# Designing a minibinder against a tetratricopeptide repeat protein

The target is a tetratricopeptide repeat protein.

Target sequence: MRHWQRTIEQGNRCFVTGALIDAREHYLHALALAQVLLERWGDADEAVMAFVISHHNLADLHLQLEQPEETAEYLCACHERLLRVSADQKLPLALRQAAQHHSRRTYVELLSFIGEHGAYPRTERLLKGPPNAEVRPEFLAPPPSLRYH

Starting binder sequence: MKEMEIIEKQVKEFFKKLDLSDFSKDRVKLVKSLFIGRVQRRVIYILKKKGLSLDKVKIELKAEKEGKLLRLSAILEDPEGKKKTIAVKETKAD

This is the structural model for those sequences.
């Protein structure tokens, strides 16, 4: 957790000074650390928060680089992961509950992005639920799997 | 409209959207990391879109705990070094 926090703070210092390439490297490193924390950290709420913060920092970075399609990818990837974790019965209850709780924030961030910058193919696929009968969404479909031709 | 007024308005609008209600007392450091960096990045983004720069002004973010009260403050410093608190959000820390 402390290594992740220091890495985030380094990225923030780079961002504020305009060193955006260096900021991106720190934020990508922080995202890698947050992935490990999500799997291994004893406080599920802190692990999910670190994971969300890491994605949203990269979303902010790419917005500053005028790359809103990349921004949408990070926002959507974060929200999707929380929805999958919240629905995965193989995962600890504490982690599933933390993911469900923080998915409210990731949903609000997606809506705020769409309201300010418009819809993107990635955000439409996530929120409007394009039918993919070959994939069973944990929170969209009842138990039977559907195939689409 | 002055650059300082634009910054103040945008920071105030961002502070209205902040949600501190879900954070426990033990997570104050994570709350700081989430919101301090986020406010700075939002301000820098807005200034860029308006053709403005942050290098002539400074934004300082403070998080304070007073008993059970968590307070996040944004402080704007003009080029002459004059400081003004431009936004505050408070919540109870559990």
């Amino acid at each position: 957790m402390r290594h992740w926090q220091r890495t985030i703070e380094q990225g923030n210092r780079c961002f504020v000074t305009g060193a955006l390439i260096d900021a991106r490297e720190h934020y990508l490193h922080a995202l890698a650390l947050a992935q490990v924390l999500l799997e291994r950290w004893g406080d599920a709420d802190e692990a999910v928060m670190a994971f969300v913060i890491s994605h949203h920092n990269l979303a902010d970075l790419h917005l500053q680089l005028e790359q809103p399609e990349e921004t949408a990818e990070y926002l959507c990837a974060c929200h999707e992961r929380l929805l999958r974790v919240s629905a995965d019965q193989k995962l600890p209850l504490a982690l599933r509950q933390a993911a469900q709780h923080h998915s409210r924030r990731t949903y609000v961030e997606l809506l705020s992005f769409i309201g300010e910058h418009g819809a993107y193919p990635r955000t439409e696929r996530l929120l409007k639920g394009p039918p993919n009968a070959e994939v069973r969404p944990e929170f969209l479909a009842p138990p039977p799997s559907l195939r689409y031709h | 409209m002055k650059e300082m007024e634009i910054i103040e308005k945008q920071v105030k609008e961002f502070f209205k959207k902040l949600d501190l209600s879900d954070f426990s007392k033990d997570r104050v450091k994570l709350v700081k990391s989430l919101f301090i960096g986020r406010v700075q990045r939002r301000v820098i983004y807005i200034l860029k879109k308006k053709g403005l720069s942050l290098d002539k002004v400074k934004i300082e973010l403070k998080a304070e705990k007073e008993g059970k009260l968590l307070r996040l403050s944004a402080i704007l410093e003009d080029p002459e070094g004059k400081k003004k608190t431009i936004a505050v959000k408070e919540t109870k820390a559990d």

All structures and effects described here are predictions, and none rests on a binding measurement.

## Strand 3 and the body of helix 2

The first mutant, K92M, is predicted to be advantageous and becomes the working design. Neither lysine nor methionine at this position in the binder's strand 3 makes steady contact with the target, and elsewhere binder Asp22 loses its contact with target His101. The contacts do not explain the gain.

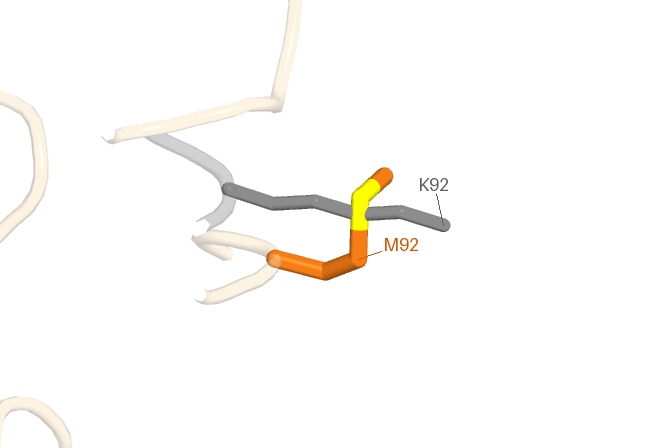
K92M, with no target residue near enough to draw; close-ups show the old side chain in gray, the new one in orange and any target residues in blue. These views use one predicted model apiece and draw its polar contacts as dashes; some don't hold up in repeat predictions, and the text doesn't count them.

With R41L, the modelled interaction gets much weaker. Arg41, in the binder's helix 2, hydrogen-bonds to target Asn12, Tyr27 and Asn57, lies against Phe15 and forms a salt bridge with Asp60. Leucine can supply neither the hydrogen bonds nor the charge, which probably explains why the mutant has no reliably modelled position on the target. Arg41 stays.

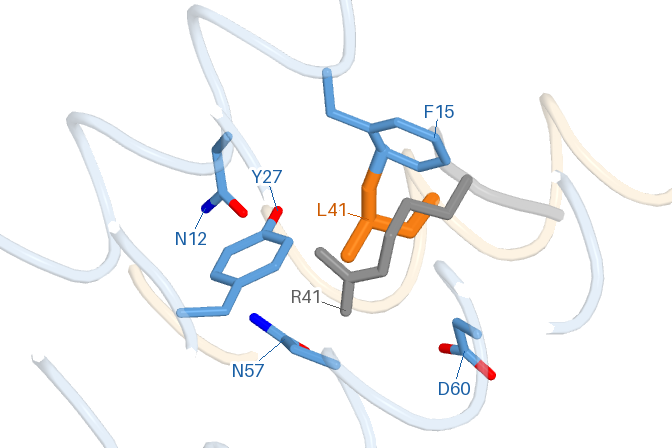
R41L, with target Asn12, Phe15, Tyr27, Asn57 and Asp60.

L30V is predicted to be tolerated, without displacing the working design. Leu30, earlier in the same helix, rests against target Trp4 and Met49, whereas valine meets Gln5. The binder shifts, bringing its Val31 onto target Met49 and its Leu34 onto target Ile8, while binder Arg42 loses its salt bridge to target Glu116. The new hydrophobic contacts may offset the losses.

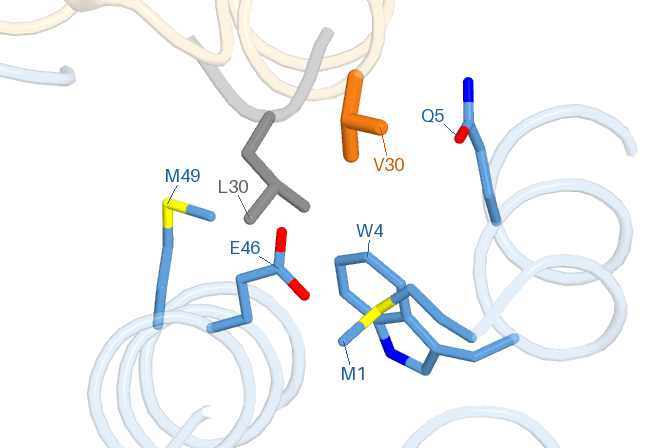
L30V, with target Met1, Trp4, Gln5, Glu46 and Met49.

The modelled interface deteriorates sharply in the double mutant G37A/R38S, which is discarded. Alanine presses against target Asn12, which Gly37 only grazes, and serine gives up the salt bridges from Arg38 to target Asp60 and Glu109. As the binder moves, its Arg42 trades target Glu116 for Glu109, and its Arg41 loses the hydrogen bond to target Tyr27. Lost charge pairing is a plausible cause, but crowding by the alanine could also contribute.

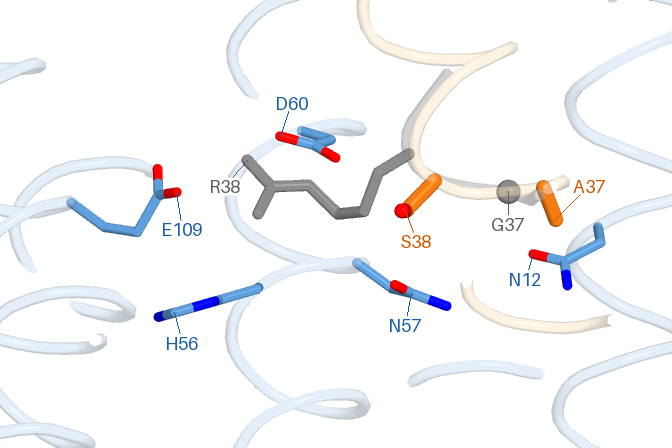
G37A/R38S, with target Asn12, His56, Asn57, Asp60 and Glu109.

## The ends of helix 2 and the surrounding scaffold

The K48E mutant is predicted to bind more weakly, so lysine is kept. Near the end of the binder's helix 2, Lys48 hydrogen-bonds to the backbone of target Gln64 and pairs with Glu66. Glutamate still makes a hydrogen bond to Gln64 but cannot form a salt bridge with another acid, suggesting that the positive charge matters here.

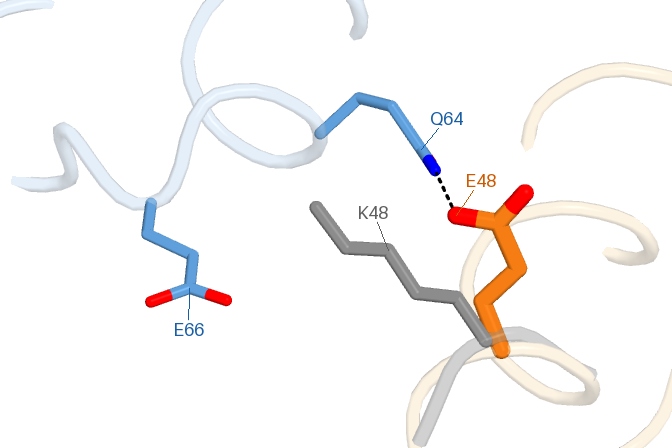
K48E, with target Gln64 and Glu66.

With L18A/T91V, the modelled interface improves, and both substitutions join K92M in the working design. Binder position 18 lies in a loop and position 91 in strand 3, and neither touches the target steadily before or after. Binder Asp22 regains its contact with target His101. Valine generally suits a strand, so an indirect effect through the fold is possible, but neither substitution can be credited alone.

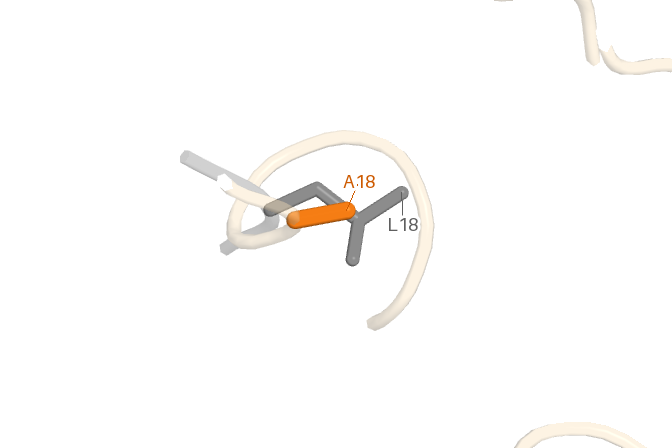
L18A from the L18A/T91V mutant, with no target residue near enough to draw.

L30S is predicted to be harmful and is not retained. In the working design, Leu30 nestles against target Trp4, Glu46 and Met49, while serine merely brushes Gln5. Binder Phe23 also leaves target Met49, and binder Asp22 leaves target His101. Since valine is tolerated here, the likely need is for some hydrophobic bulk, which a small polar side chain cannot provide.

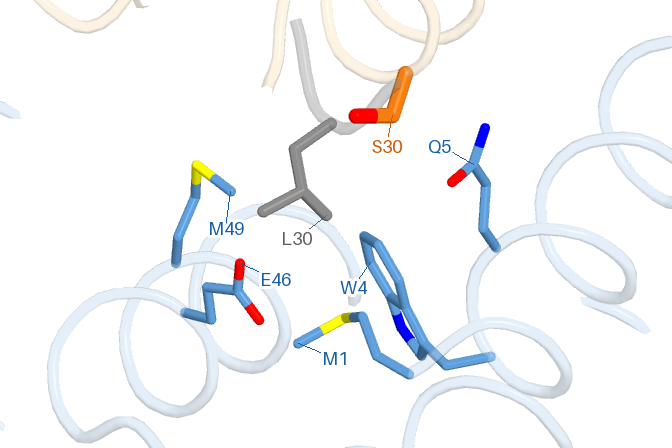
L30S, with target Met1, Trp4, Gln5, Glu46 and Met49.

For K29L/I44N, the modelled interaction becomes far weaker, and the working design stands. Within helix 2, Lys29 lies against target Gln5, and Ile44 covers target Phe15 and Val16. The mutant cannot be placed on the target with confidence, so its new contacts are unknown. Polar asparagine seems a poor partner for that hydrophobic patch, although K29L may share the responsibility.

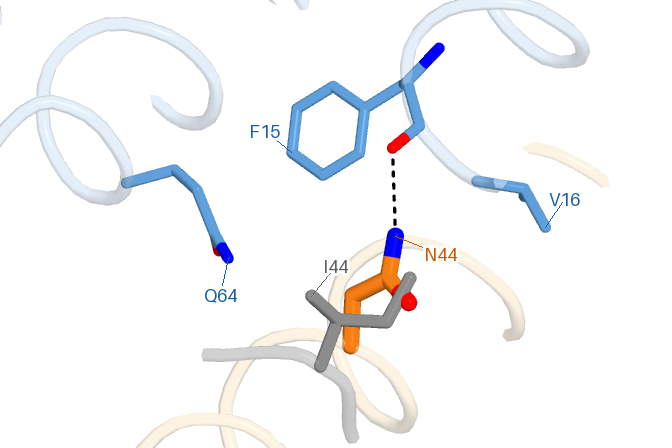
I44N from the K29L/I44N mutant, with target Phe15, Val16 and Gln64.

Y45F is predicted to be damaging, and tyrosine remains. Both aromatic rings sit against target Leu63 and His117 from this position late in helix 2. The tyrosine hydroxyl, the only chemical difference, appears to be useful, but the contacts do not reveal why.

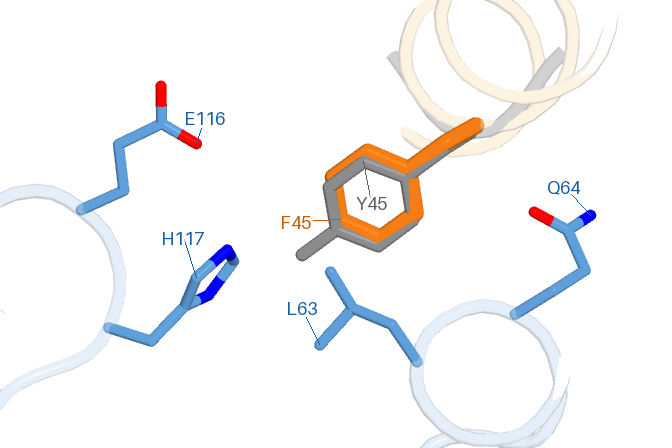
Y45F, with target Leu63, Gln64, Glu116 and His117.

The neighbouring substitution, I44F, is predicted to be very harmful and is set aside. Phenylalanine touches target Phe15 and Val16 just as isoleucine does, so the contacts alone do not account for the result. A large, rigid ring may fit this patch less well than a branched aliphatic chain, even though both are hydrophobic.

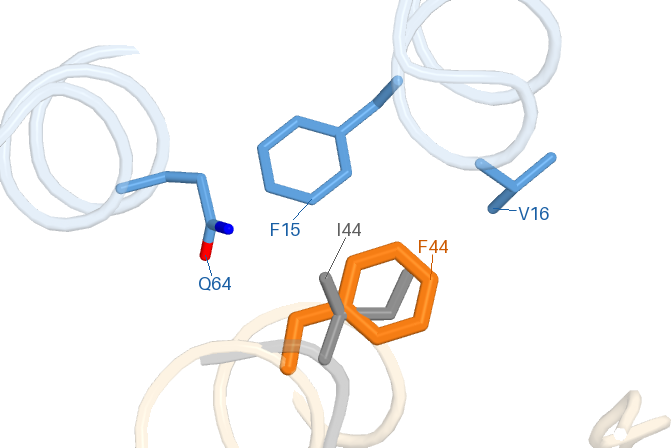
I44F, with target Phe15, Val16 and Gln64.

D19E is predicted to be harmless but brings no clear benefit, so it is not adopted. Asp19, in a binder loop, has a backbone hydrogen bond with target Arg105. The longer glutamate keeps the charge and makes only glancing contact with target Arg105, Ser145 and Leu146. That hydrogen bond therefore seems dispensable.

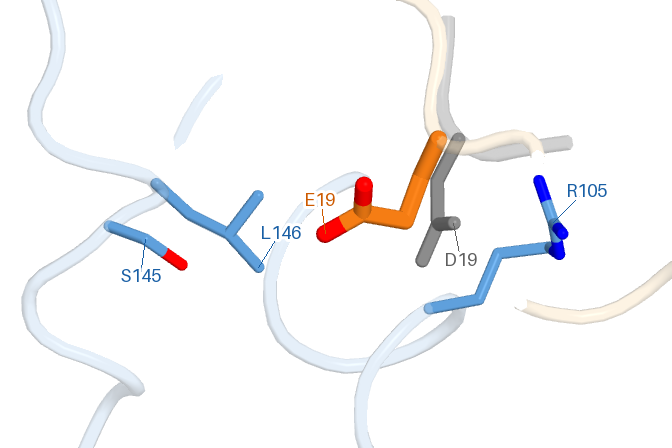
D19E, with target Arg105, Ser145 and Leu146.

## The Phe15 and Val16 patch

The modelled interaction is essentially unchanged by Q40I/I86V, and the working design remains as it is. Gln40 in helix 2 leans on target Val16, which the isoleucine replacing it hardly reaches. Position 86 in strand 3 has no lasting target contact with either side chain. A hydrophobic residue thus does not automatically pack better beside a hydrophobic neighbour.

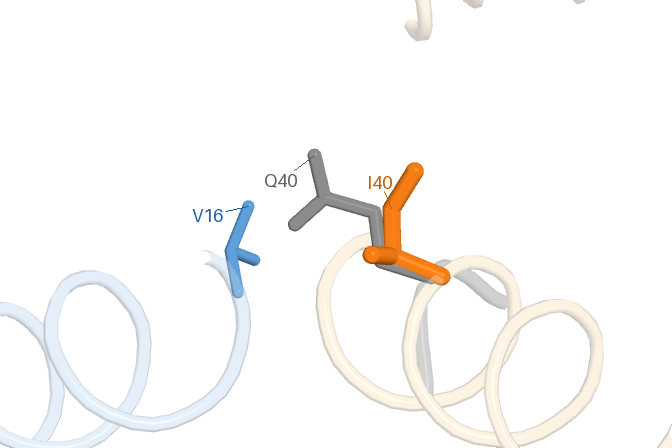
Q40I from the Q40I/I86V mutant, with target Val16.

I44L is predicted to be tolerated, with no gain that would warrant replacing isoleucine. Leucine preserves the contacts with target Phe15 and Val16, although binder Asp22 slips away from target His101. Taken with the phenylalanine mutant and the double mutant containing asparagine, this suggests that the patch prefers a medium-sized aliphatic side chain.

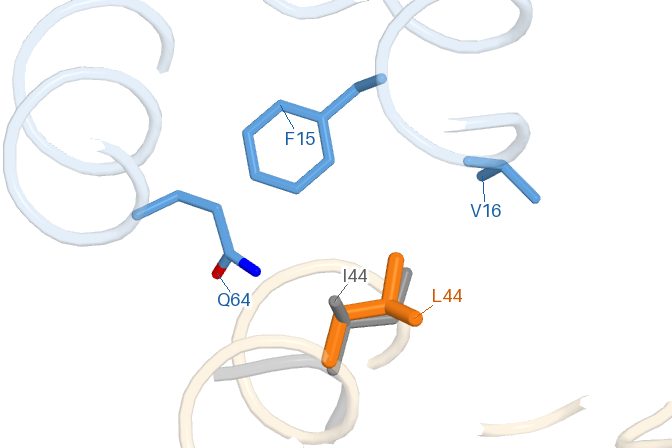
I44L, with target Phe15, Val16 and Gln64.

## Charged and polar contacts along helix 2

The R38E mutant is predicted to bind much more weakly and is dropped. Arg38 forms salt bridges with target Asp60 and Glu109. Glutamate finds a new partner in target Arg105, but also brings its negative charge close to Glu109. Farther away, binder Leu30 loses target Trp4 and Met49, and binder Asp22 loses target His101. This mutant and G37A/R38S are both consistent with a need for positive charge between the target's acids.

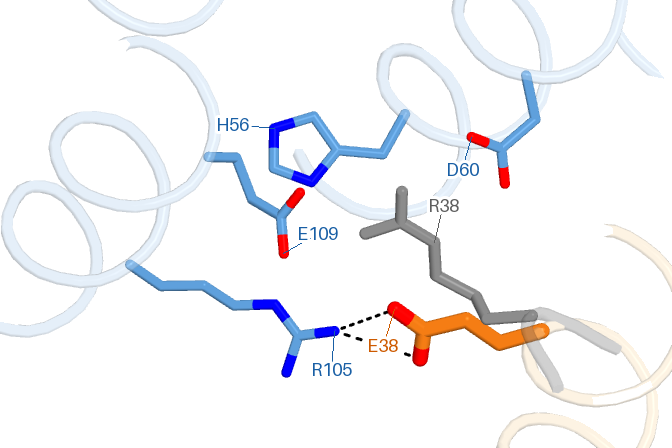
R38E, with target His56, Asp60, Arg105 and Glu109.

Y45Q makes the modelled interface deteriorate severely, so Tyr45 again stays. Glutamine scarcely reaches target Leu63 and loses the contact with His117. One helical turn away, binder Arg41 also loses its hydrogen bonds to target Asn12, Tyr27 and Asn57. The ring may help seat the helix so that these bonds can form, which would fit the milder penalty for phenylalanine.

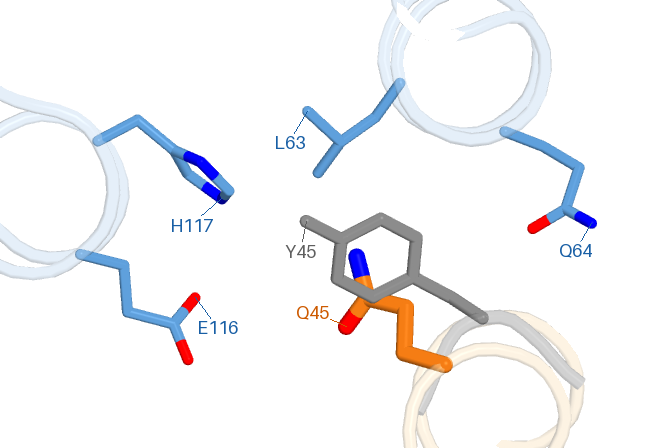
Y45Q, with target Leu63, Gln64, Glu116 and His117.

With R27A, the modelled interaction gets much stronger, and the substitution enters the working design. Arg27, near the start of helix 2, forms salt bridges with target Asp43 and Asp45 and lies against Glu46, whereas alanine has no persistent target contact. The binder settles into a new position, where its Met4 meets target Val16, its Lys84 pairs with target Glu116, and its Val88 rests on target Arg105. Binder Asp22 gives up its interactions with target His101 and Arg105. One interpretation is that the Arg27 salt bridges hold the binder in a less favorable orientation, and removing them lets helix 1 and strand 3 engage.

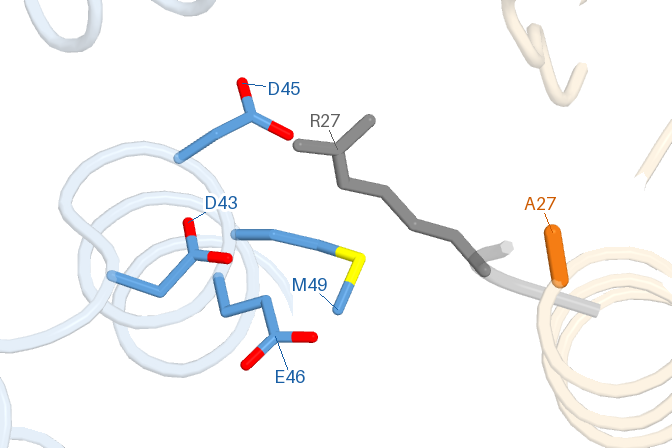
R27A, with target Asp43, Asp45, Glu46 and Met49.

S33D/Y45T is predicted to be highly damaging and is not carried forward. In helix 2, Ser33 hydrogen-bonds to target Glu9, but aspartate loses this bond and only skims Gln5. Threonine gives up the contact of Tyr45 with target Leu63 and lightly touches Phe15 and Gln64. The binder shifts, and its Leu30, Gln40 and Arg41 lose packing against target Gln5, Val16 and Asp60, respectively. Repulsion from Glu9 and loss of the ring are both plausible causes, and this mutant cannot separate them.

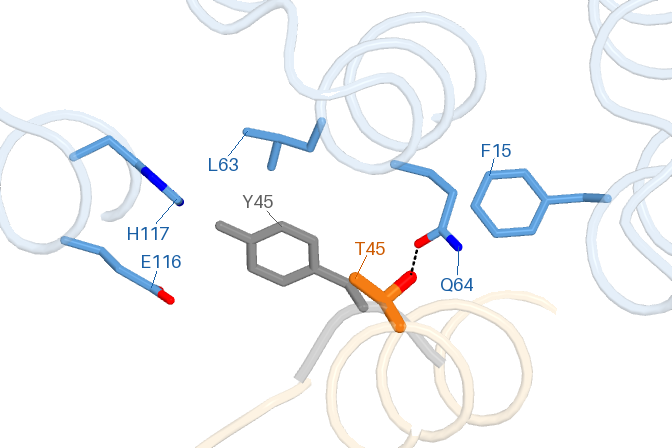
Y45T from the S33D/Y45T mutant, with target Phe15, Leu63, Gln64, Glu116 and His117.

## The complete interface

The best design carries L18A/R27A/T91V/K92M. It is predicted to bind much more tightly than the starting binder, and its interface is modelled with confidence.

Final binder sequence: MKEMEIIEKQVKEFFKKADLSDFSKDAVKLVKSLFIGRVQRRVIYILKKKGLSLDKVKIELKAEKEGKLLRLSAILEDPEGKKKTIAVKEVMAD

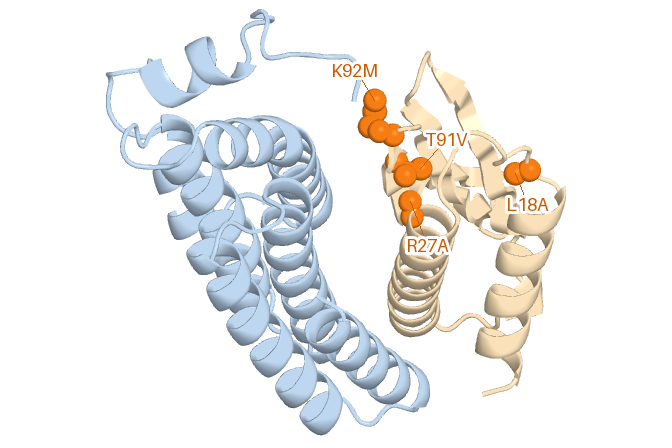
The final complex, with the target in pale blue, the binder in pale orange and the side chains that differ from the start as orange spheres.

The predictions favor a binder whose helix 2 combines positive charge with well-fitted hydrophobic side chains. Binder Arg41 is central, hydrogen-bonding to target Asn12 and Asn57 and pairing with Asp60. Binder Arg38 serves target Asp60 and Glu109, and binder Lys48 serves target Glu66. Position 44 does best with isoleucine or leucine against target Phe15 and Val16, position 45 with tyrosine beside target Leu63, and position 30 with leucine or valine near target Gln5 and Met49.

The models disfavor acids at binder positions 38 and 48, leucine at 41, phenylalanine at 44, loss of the ring or hydroxyl at 45, and serine at 30. They prefer alanine to arginine at position 27, despite the salt bridges that arginine makes. None of the retained substitutions touches the target steadily, so the predictions favor preserving the central contacts of helix 2 while varying the residues around them, and judging each change by how the whole binder sits.